The starting design was a 122-residue nanobody modelled against selection and upkeep of intraepithelial T-cells protein 9-like, from Marmotini, possibly a single domain of that protein. All structures and binding outcomes described here came from computation, not experiment.

Target sequence: MEILTSAIGTDIQISVQVSDTEGLLVECDSGGWFPQAEMTWRDSSGNTIPHSSKYYSQDGTGLLHLKMSVLLKNSTHGPVTCCFYNPATGQEKRAGIVIS

Starting nanobody: QVQLVESGGGSAQPGGSLRLSCAVSGSTFNIAALGWFRQAPGKQRELVARIIRSNNKMNYADSVKGRFTISRDNGWNTVYLQSNSLKPEDSAVYYCNVIDINAALMRVEHYWGQGTQVTVSS

The two are predicted to dock like this:
């Protein structure tokens, strides 16, 4: 098969929890992706923050639900942004939180 | 505005006890955690003990386990730290901390008290 189909994901939902060990566990998730999007976290300076976990699952229509988390230290402040990017379509979804 | 007021600090002999209290006042959205941090001169602020609302779990620094007990009132307006078997290493400024999550504004706020000094003589 030579034709690929892609789909634009839903708006990103962010959840925040206080971590058992330190700081905050922030998770972003978005559904409806195909193929799998590139997922990144960025700090207030635009630098990439290493993820704590990445997870995906396929729904009944073959589209992907993507989740990515980051563990932020107590010293983190300012905007923290989650970005999902589909290189096949060039489509991008972003969401952020502000830590003060 | 949210205000945190610590009390109960002071001087103690080694092996003694102090009970710290922190009153939280003002308008919060969703308090996710109440706790205590401390900072000794020349050191970074470190977590001492914290209560997490979502699971009511209490986290302690290894250095205070078995000696310190964190507690709170039912309304999440006051947090306490019962500090027993005090050591000179426990000398620090103790800060009350609240984490407040405002989902509507996509903001997480850290509120801090002004601190209360604990001094354990050597």
């Amino acid at each position: 098969m030579e034709i690929l189909t892609s789909a634009i994901g839903t708006d990103i939902q962010i959840s925040v929890q206080v971590s058992d060990t330190e700081g905050l566990l922030v998770e972003c998730d978005s559904g409806g992706w195909f193929p799998q999007a590139e997922m990144t976290w960025r700090d207030s300076s635009g630098n990439t923050i290493p993820h704590s976990s990445k997870y995906y699952s396929q729904d009944g229509t073959g589209l992907l639900h993507l989740k990515m988390s980051v563990l932020l230290k107590n010293s983190t402040h300012g905007p923290v942004t989650c970005c999902f990017y589909n290189p096949a379509t060039g489509q991008e979804k972003r969401a952020g939180i502000v830590i003060s | 505005q949210v205000q945190l007021v610590e009390s109960g600090g002071g001087s103690a002999q080694p092996g003694g006890s102090l009970r710290l209290s922190c009153a939280v006042s003002g308008s919060t959205f969703n308090i996710a955690a109440l706790g205590w941090f401390r900072q000794a001169p020349g050191k970074q602020r470190e977590l001492v003990a914290r209560i997490i609302r979502s699971n009511n779990k209490m986290n302690y620094a290894d250095s205070v386990k078995g000696r310190f007990t964190i507690s709170r009132d039912n309304g999440w307006n006051t947090v306490y730290l019962q500090s027993n078997s005090l050591k000179p290493e426990d000398s620090a400024v103790y800060y009350c901390n609240v984490i407040d999550i405002n989902a509507a504004l996509m903001r997480v706020e850290h509120y801090w008290g002004q601190g209360t000094q604990v001094t354990v003589s050597s």

Residues are numbered sequentially along each chain, without an antibody numbering scheme. The binder's CDR3 lay along a target strand, forming backbone hydrogen bonds with target Val98 and Ser100 while its side chains met target Ile14, Val16, Leu24, Ile97 and Ile99. All three CDRs touched target Val18. CDR2 also made polar contacts with the target loop at Ser19 and Asp20, and framework Phe37 rested on target Asn74.

Each variant was compared with the reference, the best design up to that point. All replacements were in the binder.

Changing alanine 33 to proline in CDR1 was predicted to be severely damaging. Ala33 had rested against target Val18, and the variant could not be placed on the target with confidence. Proline restricts the backbone and lacks an amide hydrogen, so it may have distorted this part of the binder.

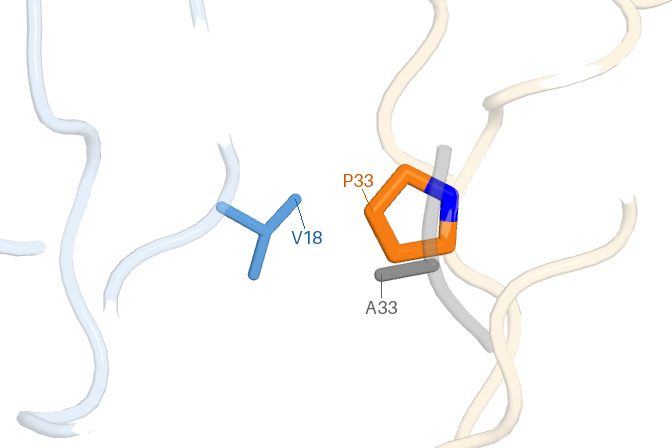
Alanine 33 to proline beside target Val18, with the old side chain gray, the new one orange and target residues blue. Here and below, any dashes link polar atoms that lie close in one sampled model; only those that persist from model to model count as bonds in the text.

With methionine 106 to asparagine in CDR3, the nanobody was predicted to bind more tightly. Asn106 gave up methionine's contact with target Ile14, kept the Ile97 contact and the backbone bond to Val98, and added a hydrogen bond to the backbone of Gly96. Binder Leu47 also gained contact with target Glu22. A short amide may suit the exposed strand edge better than a long nonpolar chain. This variant became the reference.

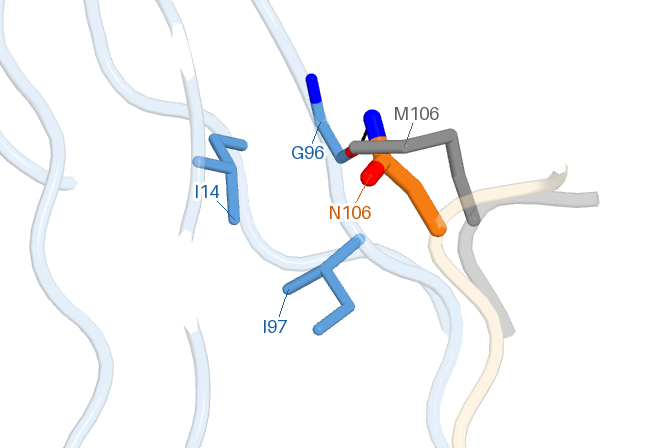
Methionine 106 to asparagine, with target Ile14, Gly96 and Ile97.

Isoleucine 52 to alanine together with asparagine 59 to aspartate, both in CDR2, was expected to hurt. Ala52 still touched target Val18, though with a smaller side chain. Asp59 lost asparagine's hydrogen bond to the backbone of target Asp20 and only grazed that residue. Reduced packing or repulsion between the two carboxylates could have been responsible.

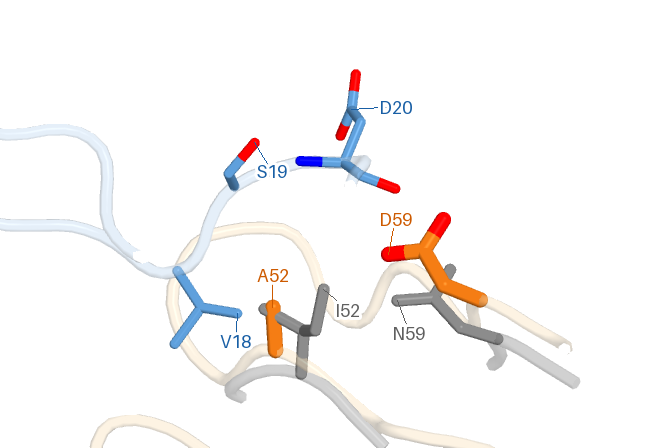
Asparagine 59 to aspartate and isoleucine 52 to alanine, with target Val18, Ser19 and Asp20.

Lysine 57 to histidine in CDR2, with arginine 107 to lysine in CDR3, was predicted to be tolerated, with no clear change. His57 traded a salt bridge with target Asp20 for a hydrogen bond. Lys107 lost arginine's packing on target Val98 and its bond to Ser100. Meanwhile binder Ile52 reached Asp20, and binder Arg50 switched its hydrogen bond from target Ser19 to Asn74, perhaps offsetting the losses. The reference was retained.

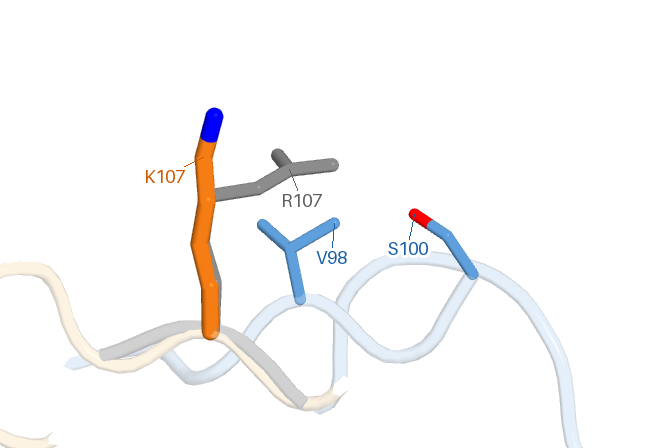
Arginine 107 to lysine, with target Val98 and Ser100.

A variant carrying asparagine 59 to arginine in CDR2 and isoleucine 101 to leucine in CDR3 was predicted to bind more weakly. The longer Arg59 bonded to the backbone of target Thr21 instead of Asp20, and binder Arg50 came away from target Val18. Leu101 touched target Val16 as isoleucine had. The shifted CDR2 contacts or leucine's different branching may have spoiled the fit.

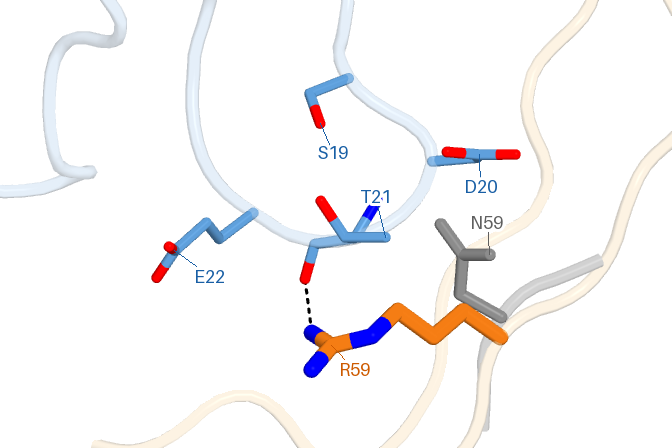
Asparagine 59 to arginine, with target Ser19, Asp20, Thr21 and Glu22.

In CDR3, isoleucine 99 to valine plus valine 108 to isoleucine was predicted to be damaging. Binder Val99, one carbon shorter, kept target Val18 but no longer reached Leu24. Ile108 made the same contacts as valine, with target Val16, Leu24, Ile97 and Ile99. The carbon added at one position apparently did not make up for the one removed at the other.

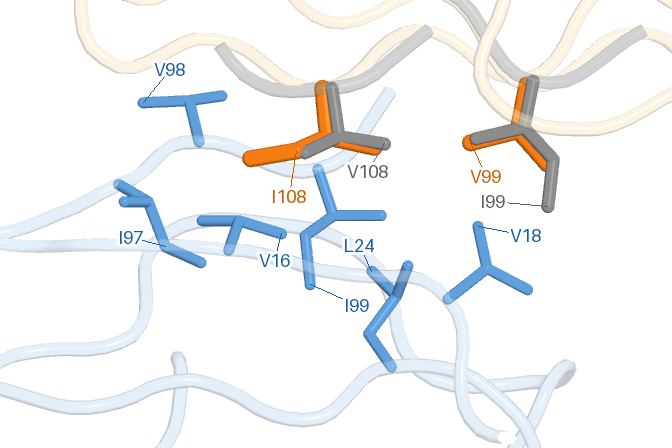
Valine 108 to isoleucine and isoleucine 99 to valine, with target Val16, Val18, Leu24 and Ile97 to Ile99.

Valine 108 to leucine and histidine 110 to asparagine, both in CDR3, were together predicted to be advantageous. Leu108 left target Ile97 but kept Val16, Leu24, Ile99 and both backbone bonds. Asn110 retained histidine's backbone bond with target Ser100 and added a second hydrogen bond to that backbone. Binder Arg50 moved from target Ser19 to Asn74. Leucine's fit in the hydrophobic patch or the extra bond could explain the gain. Both replacements entered the reference.

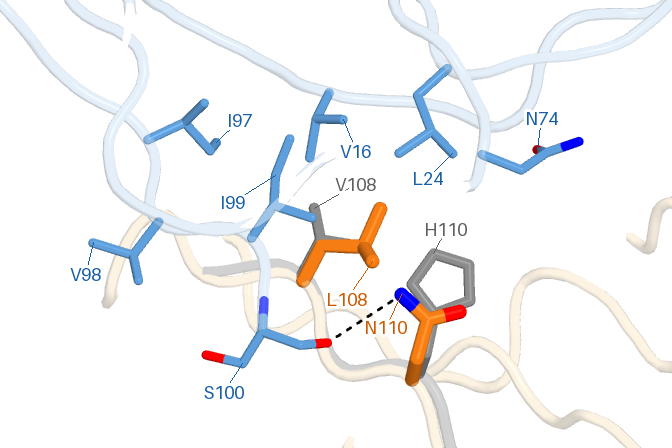
Valine 108 to leucine and histidine 110 to asparagine, with target Val16, Leu24, Asn74 and Ile97 to Ser100.

Combining isoleucine 101 to leucine with leucine 108 to glycine in CDR3 was expected to hurt badly. No reliable binding arrangement emerged. Ile101 had covered target Val16, and Leu108 had covered Val16, Leu24 and Ile99. Glycine removes that side chain and loosens the backbone, making it the likelier cause, although it was not tested alone.

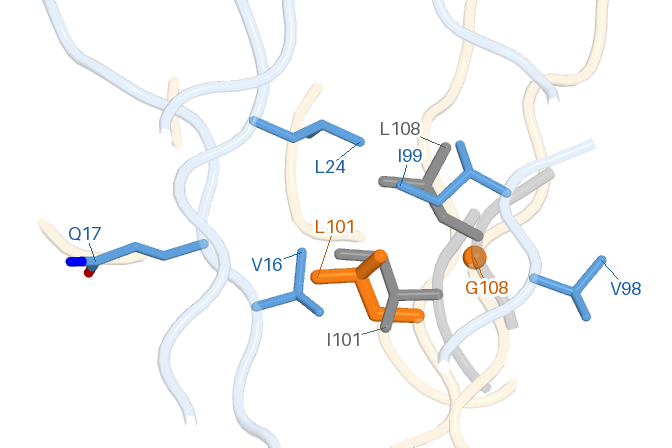
Leucine 108 to glycine and isoleucine 101 to leucine, with target Val16, Gln17, Leu24, Val98 and Ile99.

The CDR3 pair asparagine 106 to proline and glutamate 109 to tyrosine was predicted to bind far more weakly. Pro106 still touched target Ile97 but lost the backbone bond with Val98, consistent with proline having no amide hydrogen to donate. Tyr109, like glutamate, only brushed target Ser100. A new bond from binder Asn110 to the backbone of target Asn74 did not compensate.

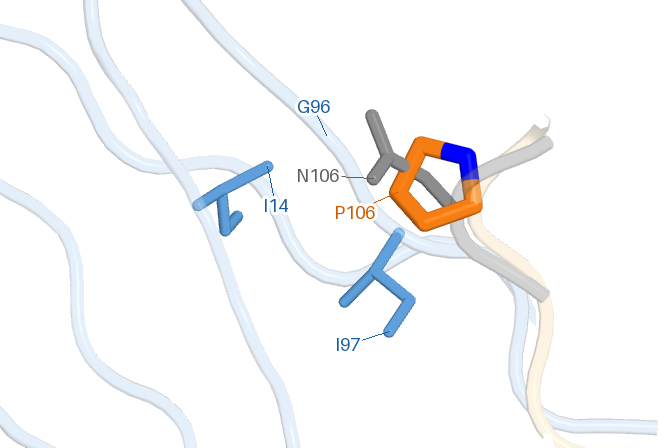
Asparagine 106 to proline, with target Ile14, Gly96 and Ile97.

Glutamate 109 to tyrosine on its own was predicted to be damaging, though less so. Contact with target Ser100 stayed marginal and binder Asn110 again reached target Asn74, but binder Asn106 lost its packing on target Ile97. The ring added bulk without finding a partner. The comparison suggests that proline caused the additional loss in the preceding variant.

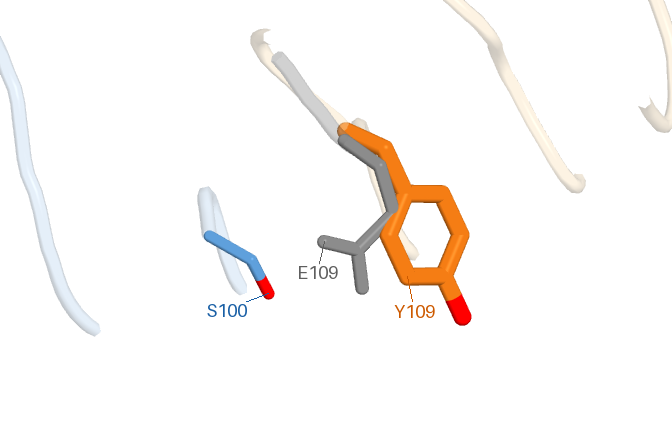
Glutamate 109 to tyrosine, with target Ser100.

Alanine 32 to valine in CDR1, alongside arginine 107 to proline in CDR3, was predicted to be highly damaging. The complex could not be modelled confidently. Ala32 had only grazed target Val18, while Arg107 had packed on target Val98 and bonded to Ser100. A proline within the paired stretch of CDR3 could have disrupted its shape, though crowding by valine remained possible.

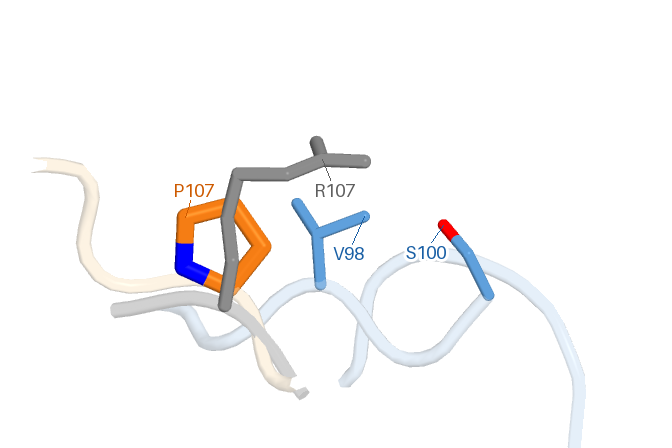
Arginine 107 to proline, laid onto the reference's pose, with target Val98 and Ser100.

Much weaker binding was predicted for lysine 57 to proline with asparagine 59 to leucine in CDR2. Pro57 lost lysine's contact with target Asp20 and found no steady substitute. Leu59 lay against Asp20 without asparagine's hydrogen bond, and binder Asn55 lost its own bond to that residue. The nonpolar pair probably left this acidic loop short of hydrogen-bond donors.

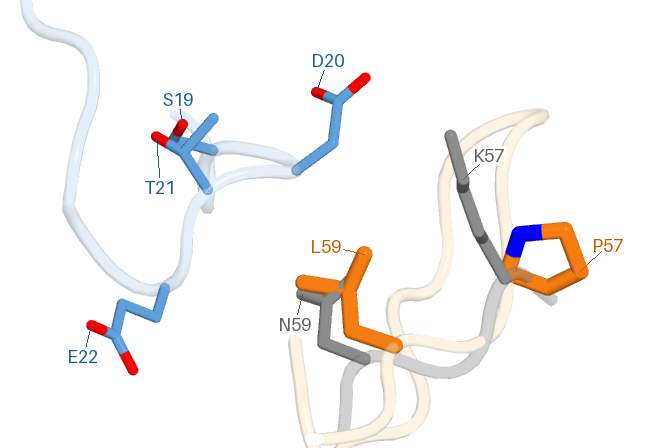
Asparagine 59 to leucine and lysine 57 to proline, with target Ser19, Asp20, Thr21 and Glu22.

Asparagine 106 to methionine with glutamate 109 to histidine, in CDR3, was expected to hurt greatly. Met106 kept the backbone bond with target Val98 but packed on Ile14 instead of Ile97, and His109 bonded to target Ser100. Farther away, binder Asn55 and Asn59 lost their bonds to target Asp20, and binder Phe37 left target Asn74. Such scattered losses suggest that the whole nanobody had shifted.

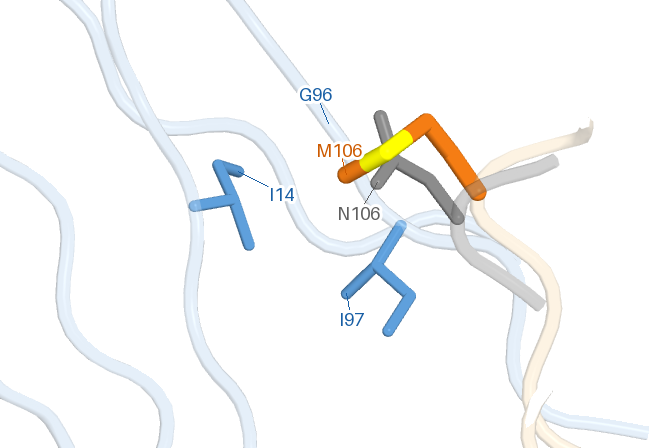
Asparagine 106 to methionine, with target Ile14, Gly96 and Ile97.

Alanine 33 to leucine in CDR1 was predicted to be strongly damaging. Leu33 added target Leu24 to alanine's Val18 contact, binder Ile99 also reached Leu24, and binder Glu109 bonded to target Ser100. However, binder Arg50 lost target Val18 and Asn74, and binder Leu47 lost target Glu22. The larger side chain seems to have pushed its neighbours out of place.

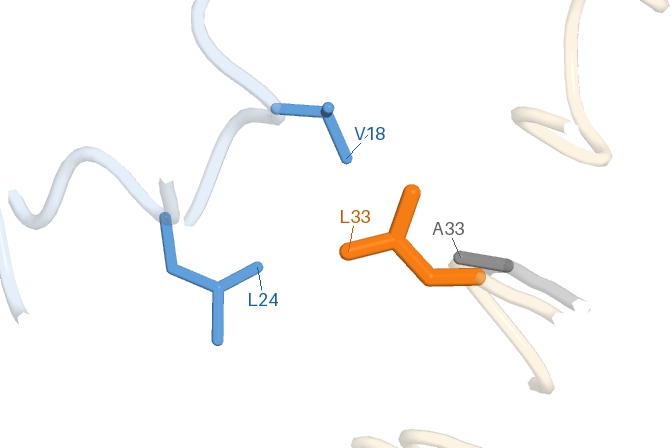
Alanine 33 to leucine, with target Val18 and Leu24.

With leucine 108 to tyrosine and asparagine 110 to tyrosine in CDR3, the design was predicted to bind much more weakly. Tyr108 exchanged target Ile99 for Ile97. Tyr110 packed on target Leu24, Asn74 and Ile99 but lacked asparagine's extra bond to Ser100. Although the backbone pairing survived, binder Phe37 and Arg50 lost target Asn74, and binder Asn55 lost target Asp20. Two rings were probably too bulky for this space.

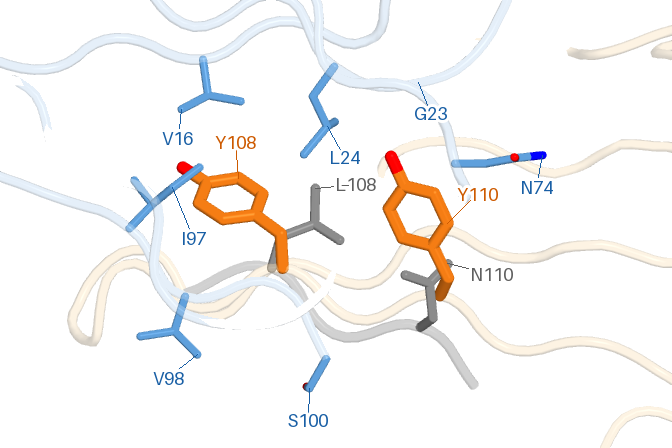
Leucine 108 and asparagine 110 to tyrosine, with target Val16, Gly23, Leu24, Asn74, Ile97, Val98 and Ser100.

Glutamate 109 to arginine plus asparagine 110 to histidine, in CDR3, was expected neither to help nor to hurt. Arg109 remained barely in contact with target Ser100, which may explain why the charge reversal was tolerated. His110 kept the backbone pairing but exchanged asparagine's extra Ser100 bond for one to the backbone of target Asn74. Binder Arg107 lost its Ser100 bond. The reference stayed unchanged.

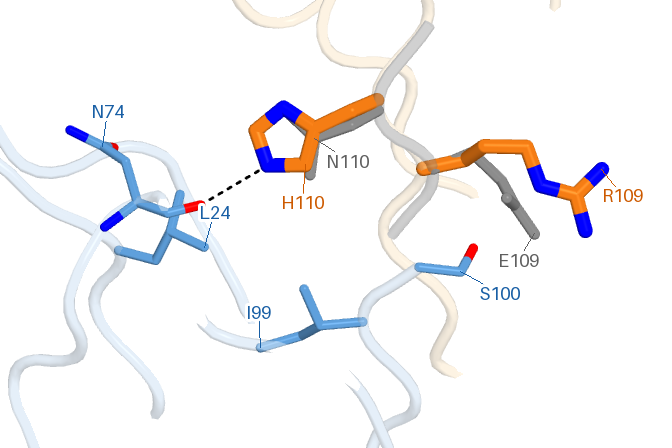
Asparagine 110 to histidine and glutamate 109 to arginine, with target Leu24, Asn74, Ile99 and Ser100.

Serine 54 to lysine in CDR2, with glutamate 109 to threonine in CDR3, was expected to help. Ser54 had made no consistent contact, whereas Lys54 formed a salt bridge with target Asp20 and a hydrogen bond to Gln17. Thr109, like glutamate, only skimmed target Ser100, and binder Arg107 lost its bond there. Lysine's reach and charge offer the likelier explanation, although neither replacement was tested separately. This variant became the reference.

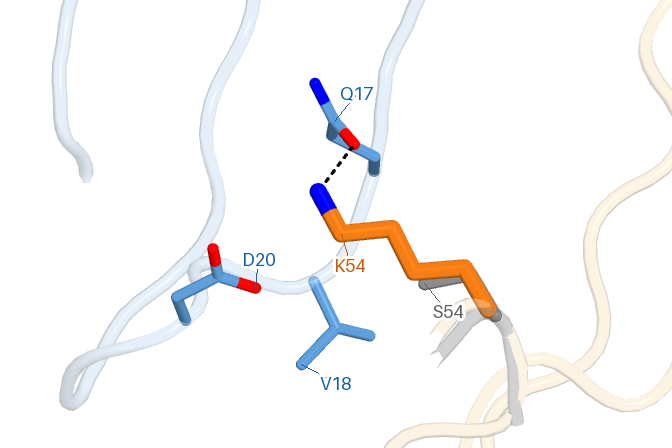
Serine 54 to lysine, with target Gln17, Val18 and Asp20.

Isoleucine 101 to methionine in CDR3 was predicted to weaken binding greatly. Met101 still touched target Val16, and binder Asn59, Asn106 and Thr109 gained contacts with target Asp20, Gly96 and Ser100, respectively. The contacts did not explain the result. Isoleucine's branch next to the backbone may have helped hold the loop in shape.

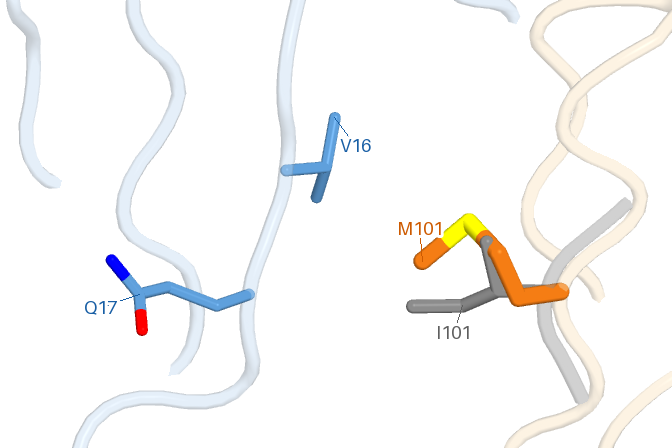
Isoleucine 101 to methionine, with target Val16 and Gln17.

The CDR3 replacements isoleucine 99 to tyrosine and leucine 108 to methionine were together predicted to be very damaging. Tyr99 left target Val18 for Leu24 and a hydrogen bond to Asn74. Met108 kept its backbone bonds and target Leu24 but lost target Val16 and Ile99. Binder Ile101 also left Val16, and binder Arg50 and Asn55 lost their bonds to target Asn74 and Asp20. Uncovering the hydrophobic patch probably accounted for much of the loss.

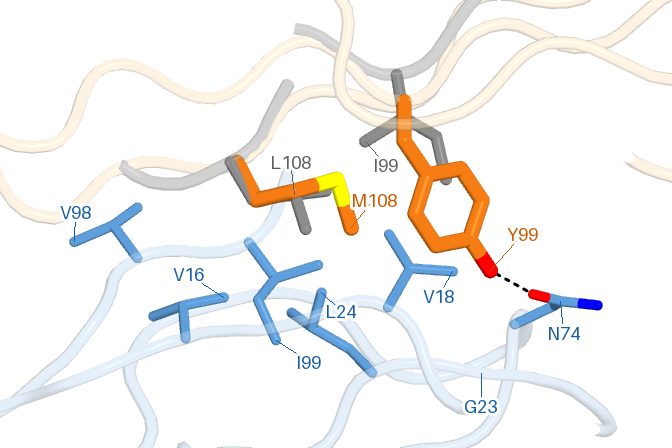
Leucine 108 to methionine and isoleucine 99 to tyrosine, with target Val16, Val18, Gly23, Leu24, Asn74, Val98 and Ile99.

The best design overall carried Lys54, Asn106, Leu108, Thr109 and Asn110. It had a confidently modelled interface and was predicted to bind far more tightly than the starting nanobody.

Final sequence: QVQLVESGGGSAQPGGSLRLSCAVSGSTFNIAALGWFRQAPGKQRELVARIIRKNNKMNYADSVKGRFTISRDNGWNTVYLQSNSLKPEDSAVYYCNVIDINAALNRLTNYWGQGTQVTVSS

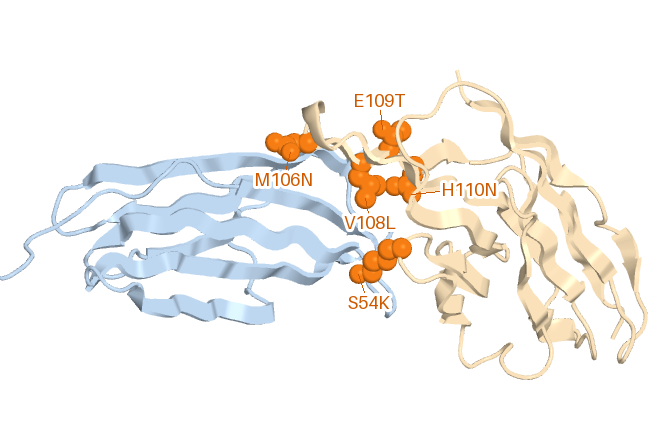
The final complex, with the target pale blue, the binder pale orange and side chains that differ from the start as orange spheres.

The predictions favored a binder whose CDR3 paired with the backbone of target Val98 and Ser100 through positions 106, 108 and 110. Asparagine suited 106, asparagine or histidine suited 110, and 109 contributed little direct contact. The hydrophobic patch of target Val16, Val18, Leu24 and Ile99 was best covered by closely fitting aliphatic side chains: leucine at binder 108, isoleucine at 52, 99 and 101, and a small alanine at 33. Around target Asp20, the favored partners were hydrogen-bond donors and positive charges, namely binder Lys54, Asn55, Lys57 and Asn59, with Arg50 reaching target Gly23 and Asn74.

The predictions argued against proline at binder 33 or 106, leucine at 33, methionine at 101 and tyrosine at 109. On the evidence of paired replacements, they also disfavored proline at 57 or 107, glycine at 108, tyrosine at 99, 108 or 110, and exchanging Asn59 for an acidic, long basic or nonpolar residue.